Interviewer: The starting design is an 84-residue minibinder against YybR, a putative HTH-type transcriptional regulator.

The target sequence is: MTRGDLFDPACPTRRLLDRIGSKWTSMVVKLLAEADPAELRFSELQRRMPGVSQKMLSVTLRALAEDGLVTRRVEGAVPPRVHYGLTELGRSLEVPLAALREWAEAHMAEIDTAAGRVS

The starting binder is: MSKKEAKKLLKEAEKAFKEAKKAFKNAVKEPELLKDFKKAAKKLLKAFKKIAGKKKLRKKADEVSDWLAYALGVFEKQVDDVFD

The predicted pose of the binder on its target:
Amino acid sequence: MTRGDLFDPACPTRRLLDRIGSKWTSMVVKLLAEADPAELRFSELQRRMPGVSQKMLSVTLRALAEDGLVTRRVEGAVPPRVHYGLTELGRSLEVPLAALREWAEAHMAEIDTAAGRVS
Amino acid sequence: MSKKEAKKLLKEAEKAFKEAKKAFKNAVKEPELLKDFKKAAKKLLKAFKKIAGKKKLRKKADEVSDWLAYALGVFEKQVDDVFD
């Protein structure tokens, strides 16, 4: 078990951080957590994520499902519908993501000023 | 958006949708036909972009979006270039 050695290139934590570093990941997990225990269809997520393309949402959901953070359920309707939800592990991930979003929201004006980005 | 513009966009989306569903069924049965499905899926994506965000066409846009998520998911990475 390679816990705790963040500076080892083979560290599993580094791979997870790379995967979840996308803003789309943070938004998906937030929306699914708000709906939990209900699931959301792809179109419902896409509509609530202004600026996300079909590609970015598809790639994000596939990666999250591969990591066991998101469930993907195909409903047997005609045509079939795909529903997304959180696994138990995925629900636990929202806690730190929410904290990070709160930190960002509290500090973005200060960060933009330091970087020379006025608006 | 006028009723005439909405009707035209809806007709184009429905035509592309029908073609994509047919090509999908064929590609599931005959993997060598995946190229034809990719072409049809790209056309459907173009039609989707024209109706996405249009209040009058929201129902059709949702249907297309959900179907694409399903259909492209069946072939996974083999069809990632559809988004190009």
């Amino acid at each position: 078990m390679t816990r705790g050695d963040l500076f080892d290139p083979a560290c599993p934590t580094r791979r997870l951080l790379d995967r979840i570093g996308s803003k789309w990941t943070s938004m998906v997990v937030k929306l699914l957590a708000e709906a939990d225990p209900a699931e959301l269809r792809f179109s419902e997520l896409q509509r609530r994520m202004p600026g996300v393309s079909q590609k970015m949402l598809s790639v994000t959901l596939r990666a999250l499902a591969e990591d066991g953070l998101v469930t993907r359920r195909v409903e047997g309707a005609v045509p079939p519908r795909v529903h997304y939800g959180l696994t138990e592990l995925g629900r636990s991930l929202e806690v730190p993501l929410a904290a990070l979003r709160e930190w960002a929201e509290a500090h973005m004006a200060e960060i933009d000023t330091a970087a020379g980005r006025v608006s | 958006m006028s009723k005439k513009e909405a009707k035209k966009l809806l007709k184009e989306a429905e035509k592309a949708f029908k073609e994509a569903k047919k090509a999908f069924k064929n590609a599931v049965k005959e993997p060598e036909l995946l190229k034809d499905f990719k072409k049809a899926a790209k056309k459907l994506l173009k039609a989707f972009k024209k109706i996405a965000g249009k209040k009058k066409l929201r129902k059709k846009a949702d249907e297309v979006s959900d179907w694409l998520a399903y259909a492209l998911g069946v072939f996974e990475k083999q069809v990632d270039d559809v988004f190009d």

How does it sit?

Designer: All the structures and binding effects here are computed, and would need experiments to confirm them. The binder's third helix supplies much of the interface. Its Asp62 and Asp66 pair with target Arg47 and Arg41, its Ser65 hydrogen-bonds to target Gln46 and Gln54, its Ala69 meets target Phe42, and its Tyr70 lies on a hydrophobic patch. Helices 2 and 4 add further contacts.

Interviewer: Binder Leu72, in helix 3, has no lasting target contact. How would you characterise the effect of L72F?

Designer: Favourable: predicted binding improves, and this becomes the current lead. Phe72 makes no lasting contact either, so the contacts don't explain the gain.

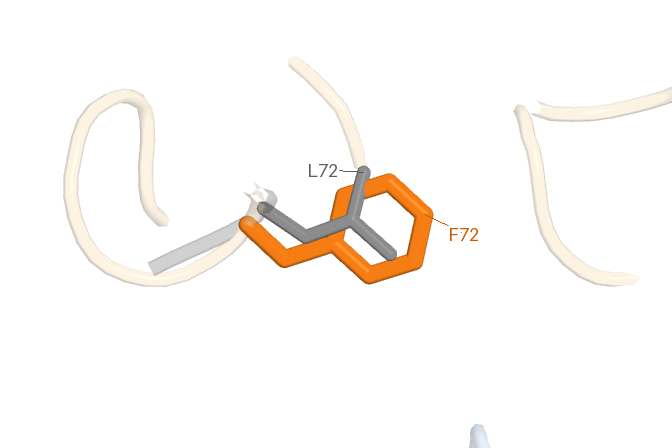
L72F, with no target residue near enough to draw; close-ups show the old side chain in gray, the new in orange and target residues in blue. These views use one predicted model apiece and draw its polar contacts as dashes; the text follows the consensus of the predictions, so the two can differ.

Interviewer: Binder Asp66, in helix 3, forms a salt bridge with target Arg41 and hydrogen-bonds to target Ser43, including its backbone. True or false: D66S binds less tightly than the current lead.

Designer: True, it is predicted to bind far less tightly. No reliable binding arrangement emerges. Serine is shorter and uncharged, so it probably cannot sustain the carboxylate's network.

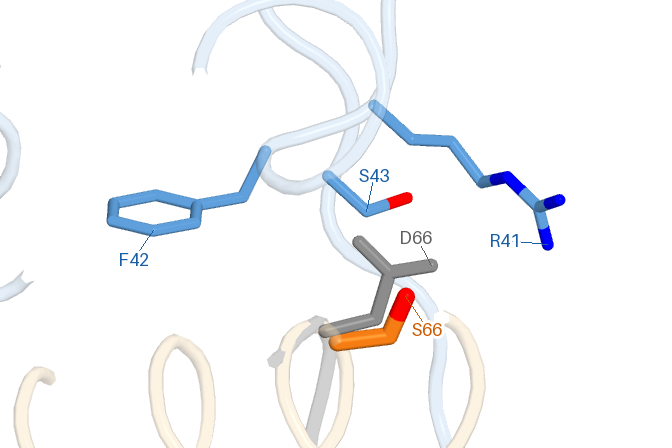
D66S laid onto the earlier pose, with target Arg41, Phe42 and Ser43.

Interviewer: Binder Asp80, in helix 4, forms a salt bridge with target Arg62. How does D80P compare with the current lead?

Designer: It is expected to underperform by a wide margin, and its placement is uncertain. Proline removes the charge and may also distort the helix; this design cannot separate those effects.

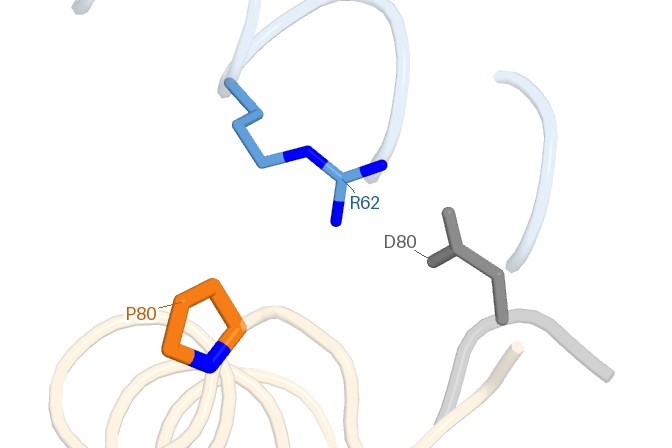
D80P laid onto the earlier pose, with target Arg62.

Interviewer: Binder Asp62, in helix 3, touches target Ser43 and pairs with target Arg47. Which way does affinity move with D62R?

Designer: Sharply downward in the prediction, with no dependable docked position. The likely cause is that a positive side chain now faces the target's arginine, turning attraction into repulsion.

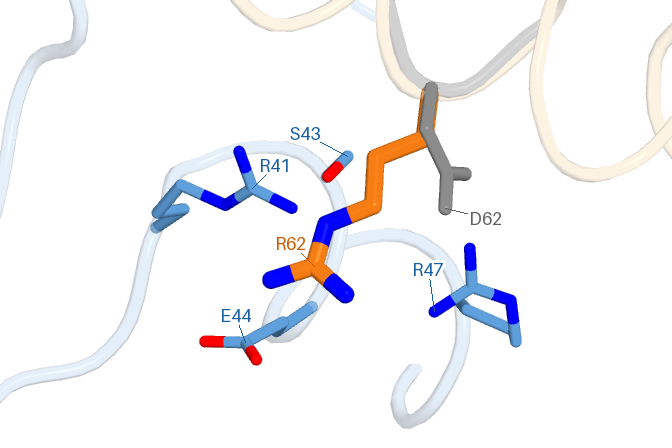
D62R laid onto the earlier pose, with target Arg41, Ser43, Glu44 and Arg47.

Interviewer: Binder Ala69, in helix 3, rests against target Phe42 and has a backbone hydrogen bond with target Arg72. Is A69F enhancing, neutral or detrimental?

Designer: Strongly detrimental to computed affinity. The binder cannot be placed with confidence. I infer that the helix lies too close to the target here to admit a ring.

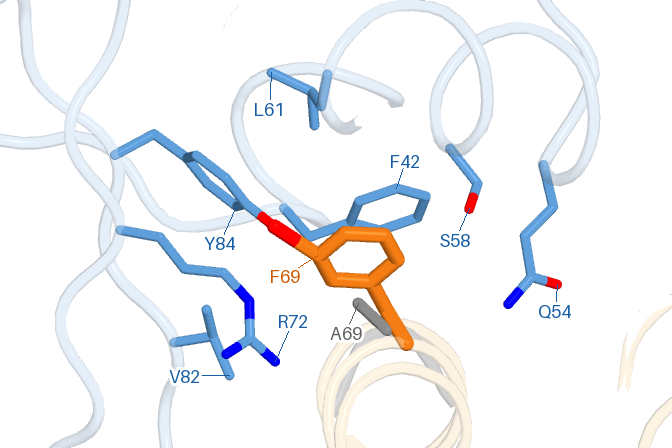
A69F, with target residues including Phe42, Arg72, Val82 and Tyr84.

Interviewer: Binder Phe48, in helix 2, lies against target Gln46. Characterise the effect of F48R.

Designer: Favourable: modelled binding improves, so F48R joins L72F in the current lead. Arg48 hydrogen-bonds to target Gln46, while binder Ser65 trades its contact with target Ser43 for Phe42 and gains a hydrogen bond to target Gln54. This polar surface may be a poor partner for phenylalanine.

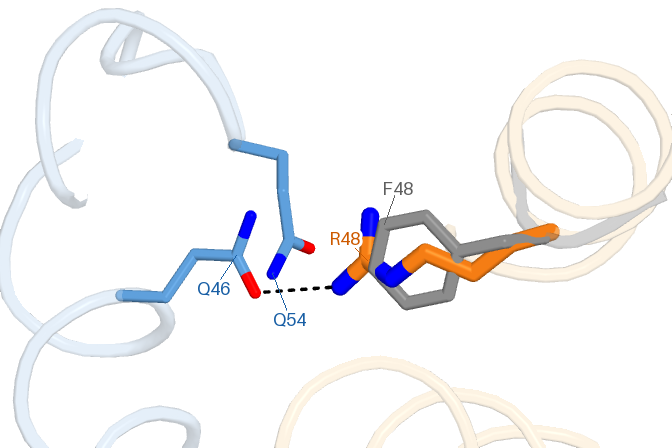
F48R, with target Gln46 and Gln54.

Interviewer: Binder Leu45, also in helix 2, leans on target Gln54. True or false: L45R weakens binding.

Designer: True, according to the prediction. Arg45 finds no stable partner. Binder Ser65 reverts to its earlier contacts, and binder Trp67 meets target Pro79. Leucine's packing probably helps seat the binder against the glutamine.

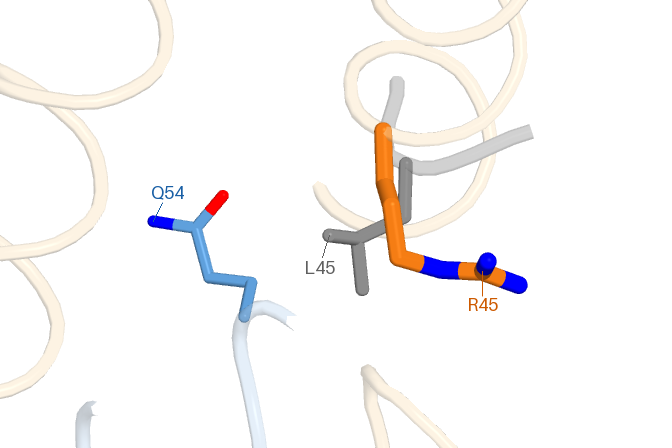
L45R, with target Gln54.

Interviewer: Binder Arg48 now hydrogen-bonds to target Gln46. Evaluate R48G against the current lead.

Designer: It probably matches it in predicted binding, and Arg48 stays. Glycine makes no persistent contact, so the hydrogen bond seems dispensable. The earlier gain may owe more to removing phenylalanine than to adding arginine.

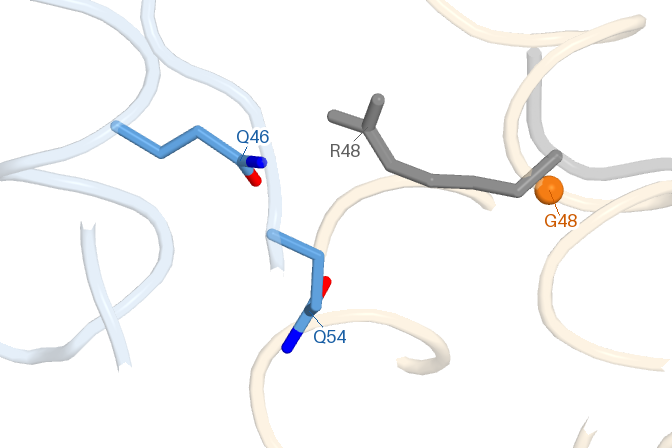
R48G, with target Gln46 and Gln54.

Interviewer: Binder Lys54 sits in a loop, without a regular target partner. Where does affinity go with K54H?

Designer: Upward, as computed, and K54H is carried into the current lead. His54 has no regular partner either. However, binder Tyr70 gains a backbone hydrogen bond with target Arg72, and binder Arg58 no longer crowds target Arg47. The benefit may be indirect, partly through relief of that like-charge encounter.

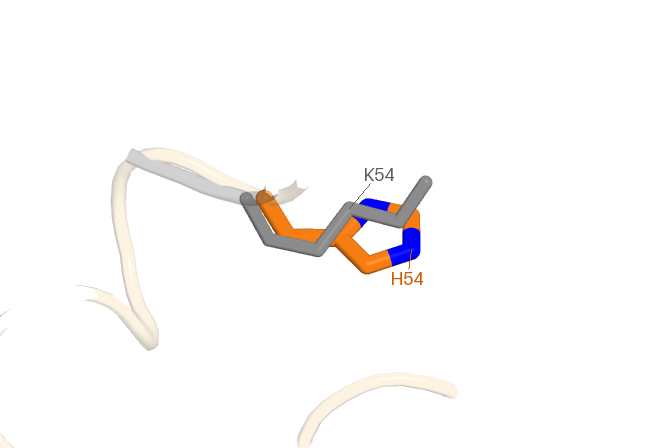
K54H, with no target residue near enough to draw.

Interviewer: Binder Leu68, in helix 3, sits against target Gln54. How would you classify L68S?

Designer: As highly detrimental to predicted affinity. Ser68 only grazes the glutamine, and binder Tyr70 loses its backbone bond with target Arg72. Leucine's bulk probably supports the interface, and perhaps the binder's own fold.

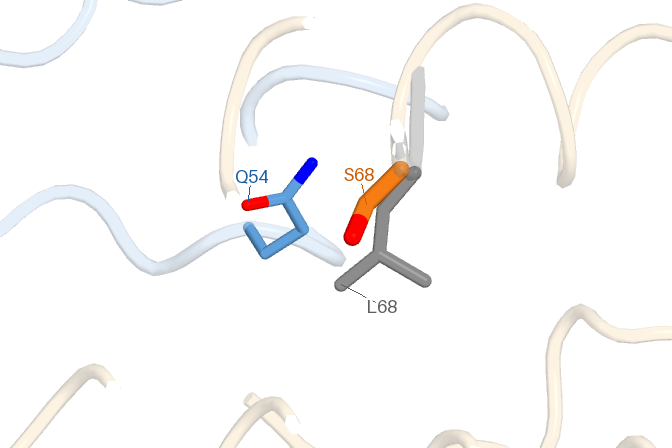
L68S, with target Gln54.

Interviewer: Besides making that backbone bond, binder Tyr70 in helix 3 covers target Val74, Pro80 and Val82. What is the effect of Y70R?

Designer: Very unfavourable: predicted binding suffers greatly, and no convincing complex forms. A flexible, charged side chain is presumably a poor substitute for a ring on this hydrophobic patch.

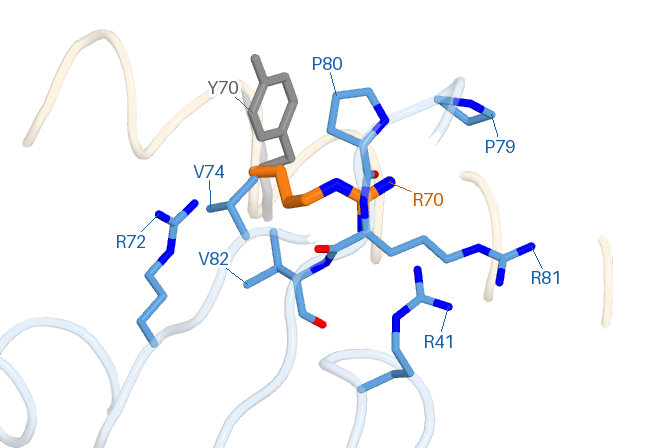
Y70R laid onto the earlier pose, with target residues including Arg72, Val74, Pro80 and Val82.

Interviewer: Take the same tyrosine on the same patch. True or false: Y70L binds less tightly than the current lead.

Designer: True, its modelled binding is weaker. Leu70 still reaches target Val74, Pro80 and Val82, but the backbone bond with target Arg72 is absent. Hydrophobic character seems to do only part of the broad ring's job.

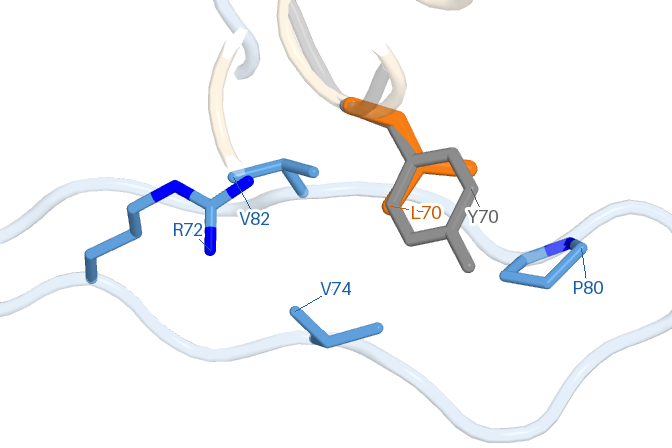
Y70L, with target Arg72, Val74, Pro80 and Val82.

Interviewer: Binder Phe83, in helix 4, contacts target Gln54 and Lys55. How does F83E measure up?

Designer: It is expected to roughly match the current lead, which keeps Phe83. Glu83 forms a salt bridge with target Lys55. Binder Phe72 now touches target Gln54, and binder Asp84 bonds to that residue's backbone, while binder Tyr70 loses its bond with target Arg72. The gains and losses plausibly cancel.

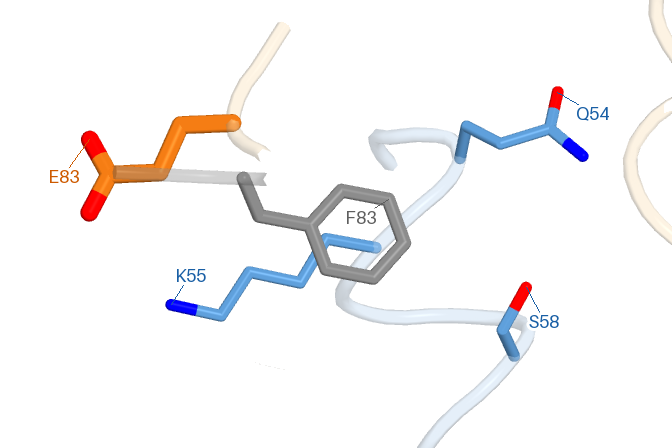
F83E, with target Gln54, Lys55 and Ser58.

Interviewer: Back to binder Asp62, beside target Ser43 and Arg47. In which direction does D62E move affinity?

Designer: Downward, by the prediction. Glu62 keeps both the packing and the salt bridge, but binder Asp66 loses a hydrogen bond it makes to the backbone of target Phe42 in the current lead. The extra methylene may nudge that neighbouring network out of position.

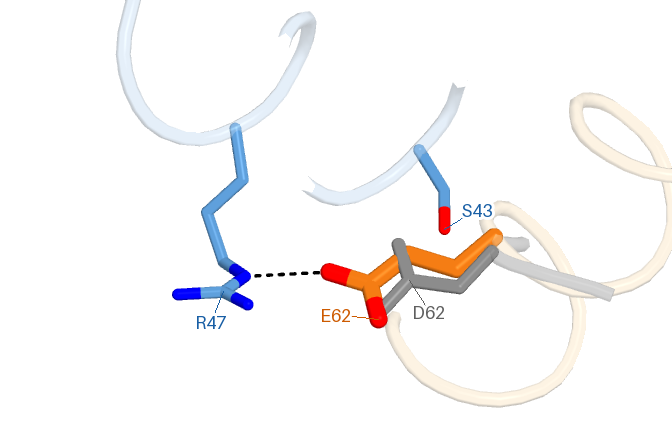
D62E, with target Ser43 and Arg47.

Interviewer: Binder Leu45 still touches target Gln54. With His54 now in the binder, is L45R enhancing, neutral or detrimental?

Designer: Severely detrimental to modelled binding. Arg45 again lacks a stable contact. Hydrogen bonds from binder Arg48 and Tyr70 to target Gln46 and Arg72 disappear, and binder Arg58 crowds target Arg47 again. A new salt bridge between binder Asp84 and target Lys55 apparently cannot compensate for the disturbed fit.

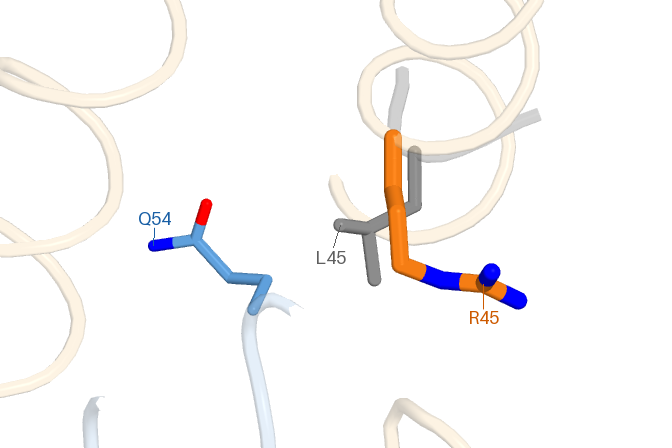
L45R in the design carrying K54H, with target Gln54.

Interviewer: Binder Glu76, in a loop, just brushes target Arg62. Characterise E76L.

Designer: Unfavourable: computed binding suffers. Leu76 brushes the same arginine, so the contacts offer little explanation. Longer-range attraction from the negative charge may matter.

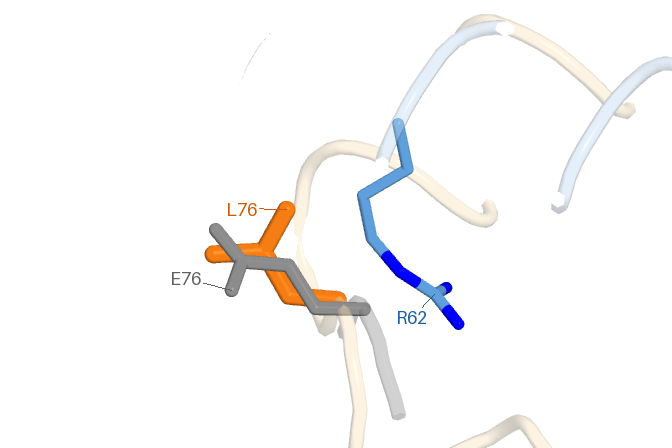
E76L, with target Arg62.

Interviewer: Binder Asp66 engages target Arg41, Ser43 and the backbone of Phe42. True or false: D66E loosens binding.

Designer: True, and the predicted loss is large. Glu66 retains the salt bridge and the bonds to target Ser43, but misses the backbone of target Phe42. Taken with D66S, this suggests that the site needs aspartate's particular reach as well as its charge.

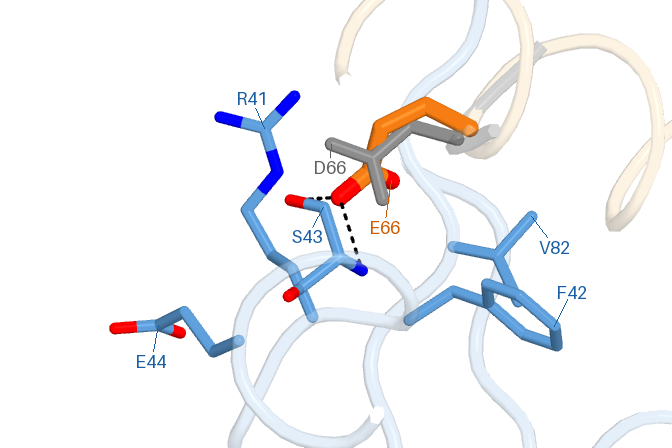
D66E, with target residues including Arg41, Phe42 and Ser43.

Interviewer: Binder Ala69 remains against target Phe42, with its backbone bond to target Arg72. Evaluate A69L.

Designer: It is predicted to fall far short of the current lead. Leu69 touches target Phe42 and Val82 but loses that bond. Binder Ser65 and Asp66 each give up some interactions, and binder Arg58 approaches target Arg47 again. As with phenylalanine, added bulk probably displaces the helix.

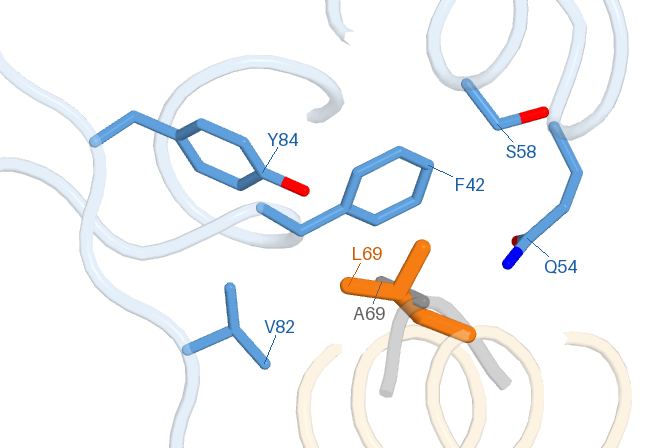
A69L, with target Phe42, Gln54, Ser58, Val82 and Tyr84.

Interviewer: Binder Tyr70 spans target Val74, Pro80 and Val82 and bonds with target Arg72. Which way does Y70V take affinity?

Designer: Steeply downward, as modelled. Val70 touches target Pro80, Arg81 and Val82, but loses Val74 and the Arg72 bond. Binder Asp66 also loses its bond to target Phe42, though binder Asp84 pairs with target Lys55. Valine is probably too short to cover the patch, and its branching suits a helix less well.

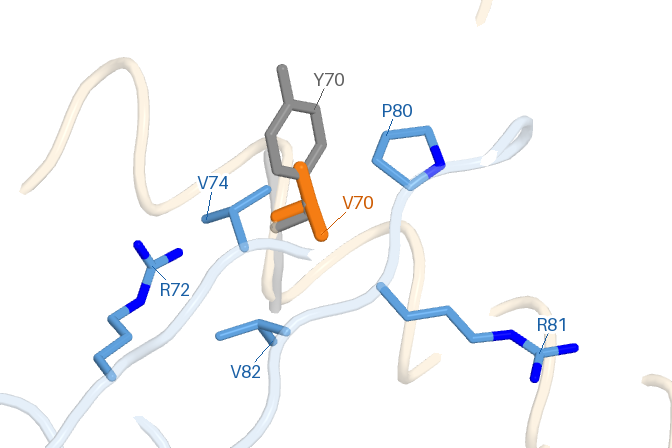
Y70V, with target Arg72, Val74, Pro80, Arg81 and Val82.

Interviewer: Which design comes out best overall?

Designer: L72F+F48R+K54H. It is predicted to bind far better than the start, with a confidently modelled interface.

Its sequence is: MSKKEAKKLLKEAEKAFKEAKKAFKNAVKEPELLKDFKKAAKKLLKARKKIAGHKKLRKKADEVSDWLAYAFGVFEKQVDDVFD

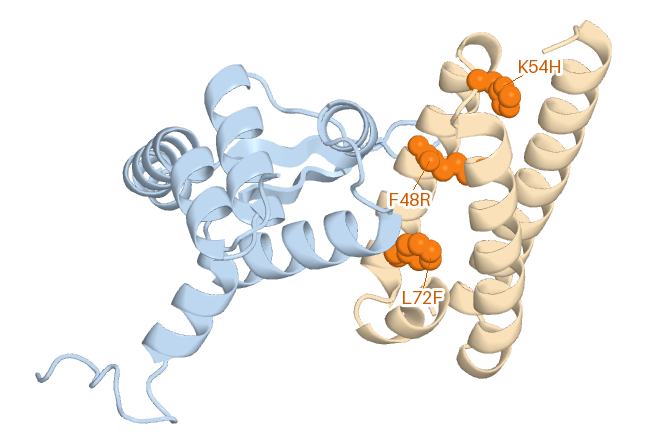
The final complex, with the target pale blue, the binder pale orange and the side chains that differ from the start as orange spheres.

Interviewer: What does this target want from a binder?

Designer: The predictions favor acidic residues facing its arginines: binder Asp62 at target Arg47, Asp66 at target Arg41 and Ser43, and probably Asp80 and Glu76 near target Arg62. At binder positions 62 and 66, even glutamate falls short. They also favor a small alanine at 69 against target Phe42, a broad tyrosine at 70 across target Val74, Pro80 and Val82, and leucines at 45 and 68 around target Gln54. Binder Ser65 contributes hydrogen bonds, though no replacement tests it.

Other binder positions are more forgiving: 48 accepts arginine or glycine, and 83 phenylalanine or glutamate. Binder Phe72 and His54 appear to help indirectly. The predictions argue against arginine at 45, 62 or 70, proline at 80, extra bulk at 69, and smaller side chains at 68 or 70.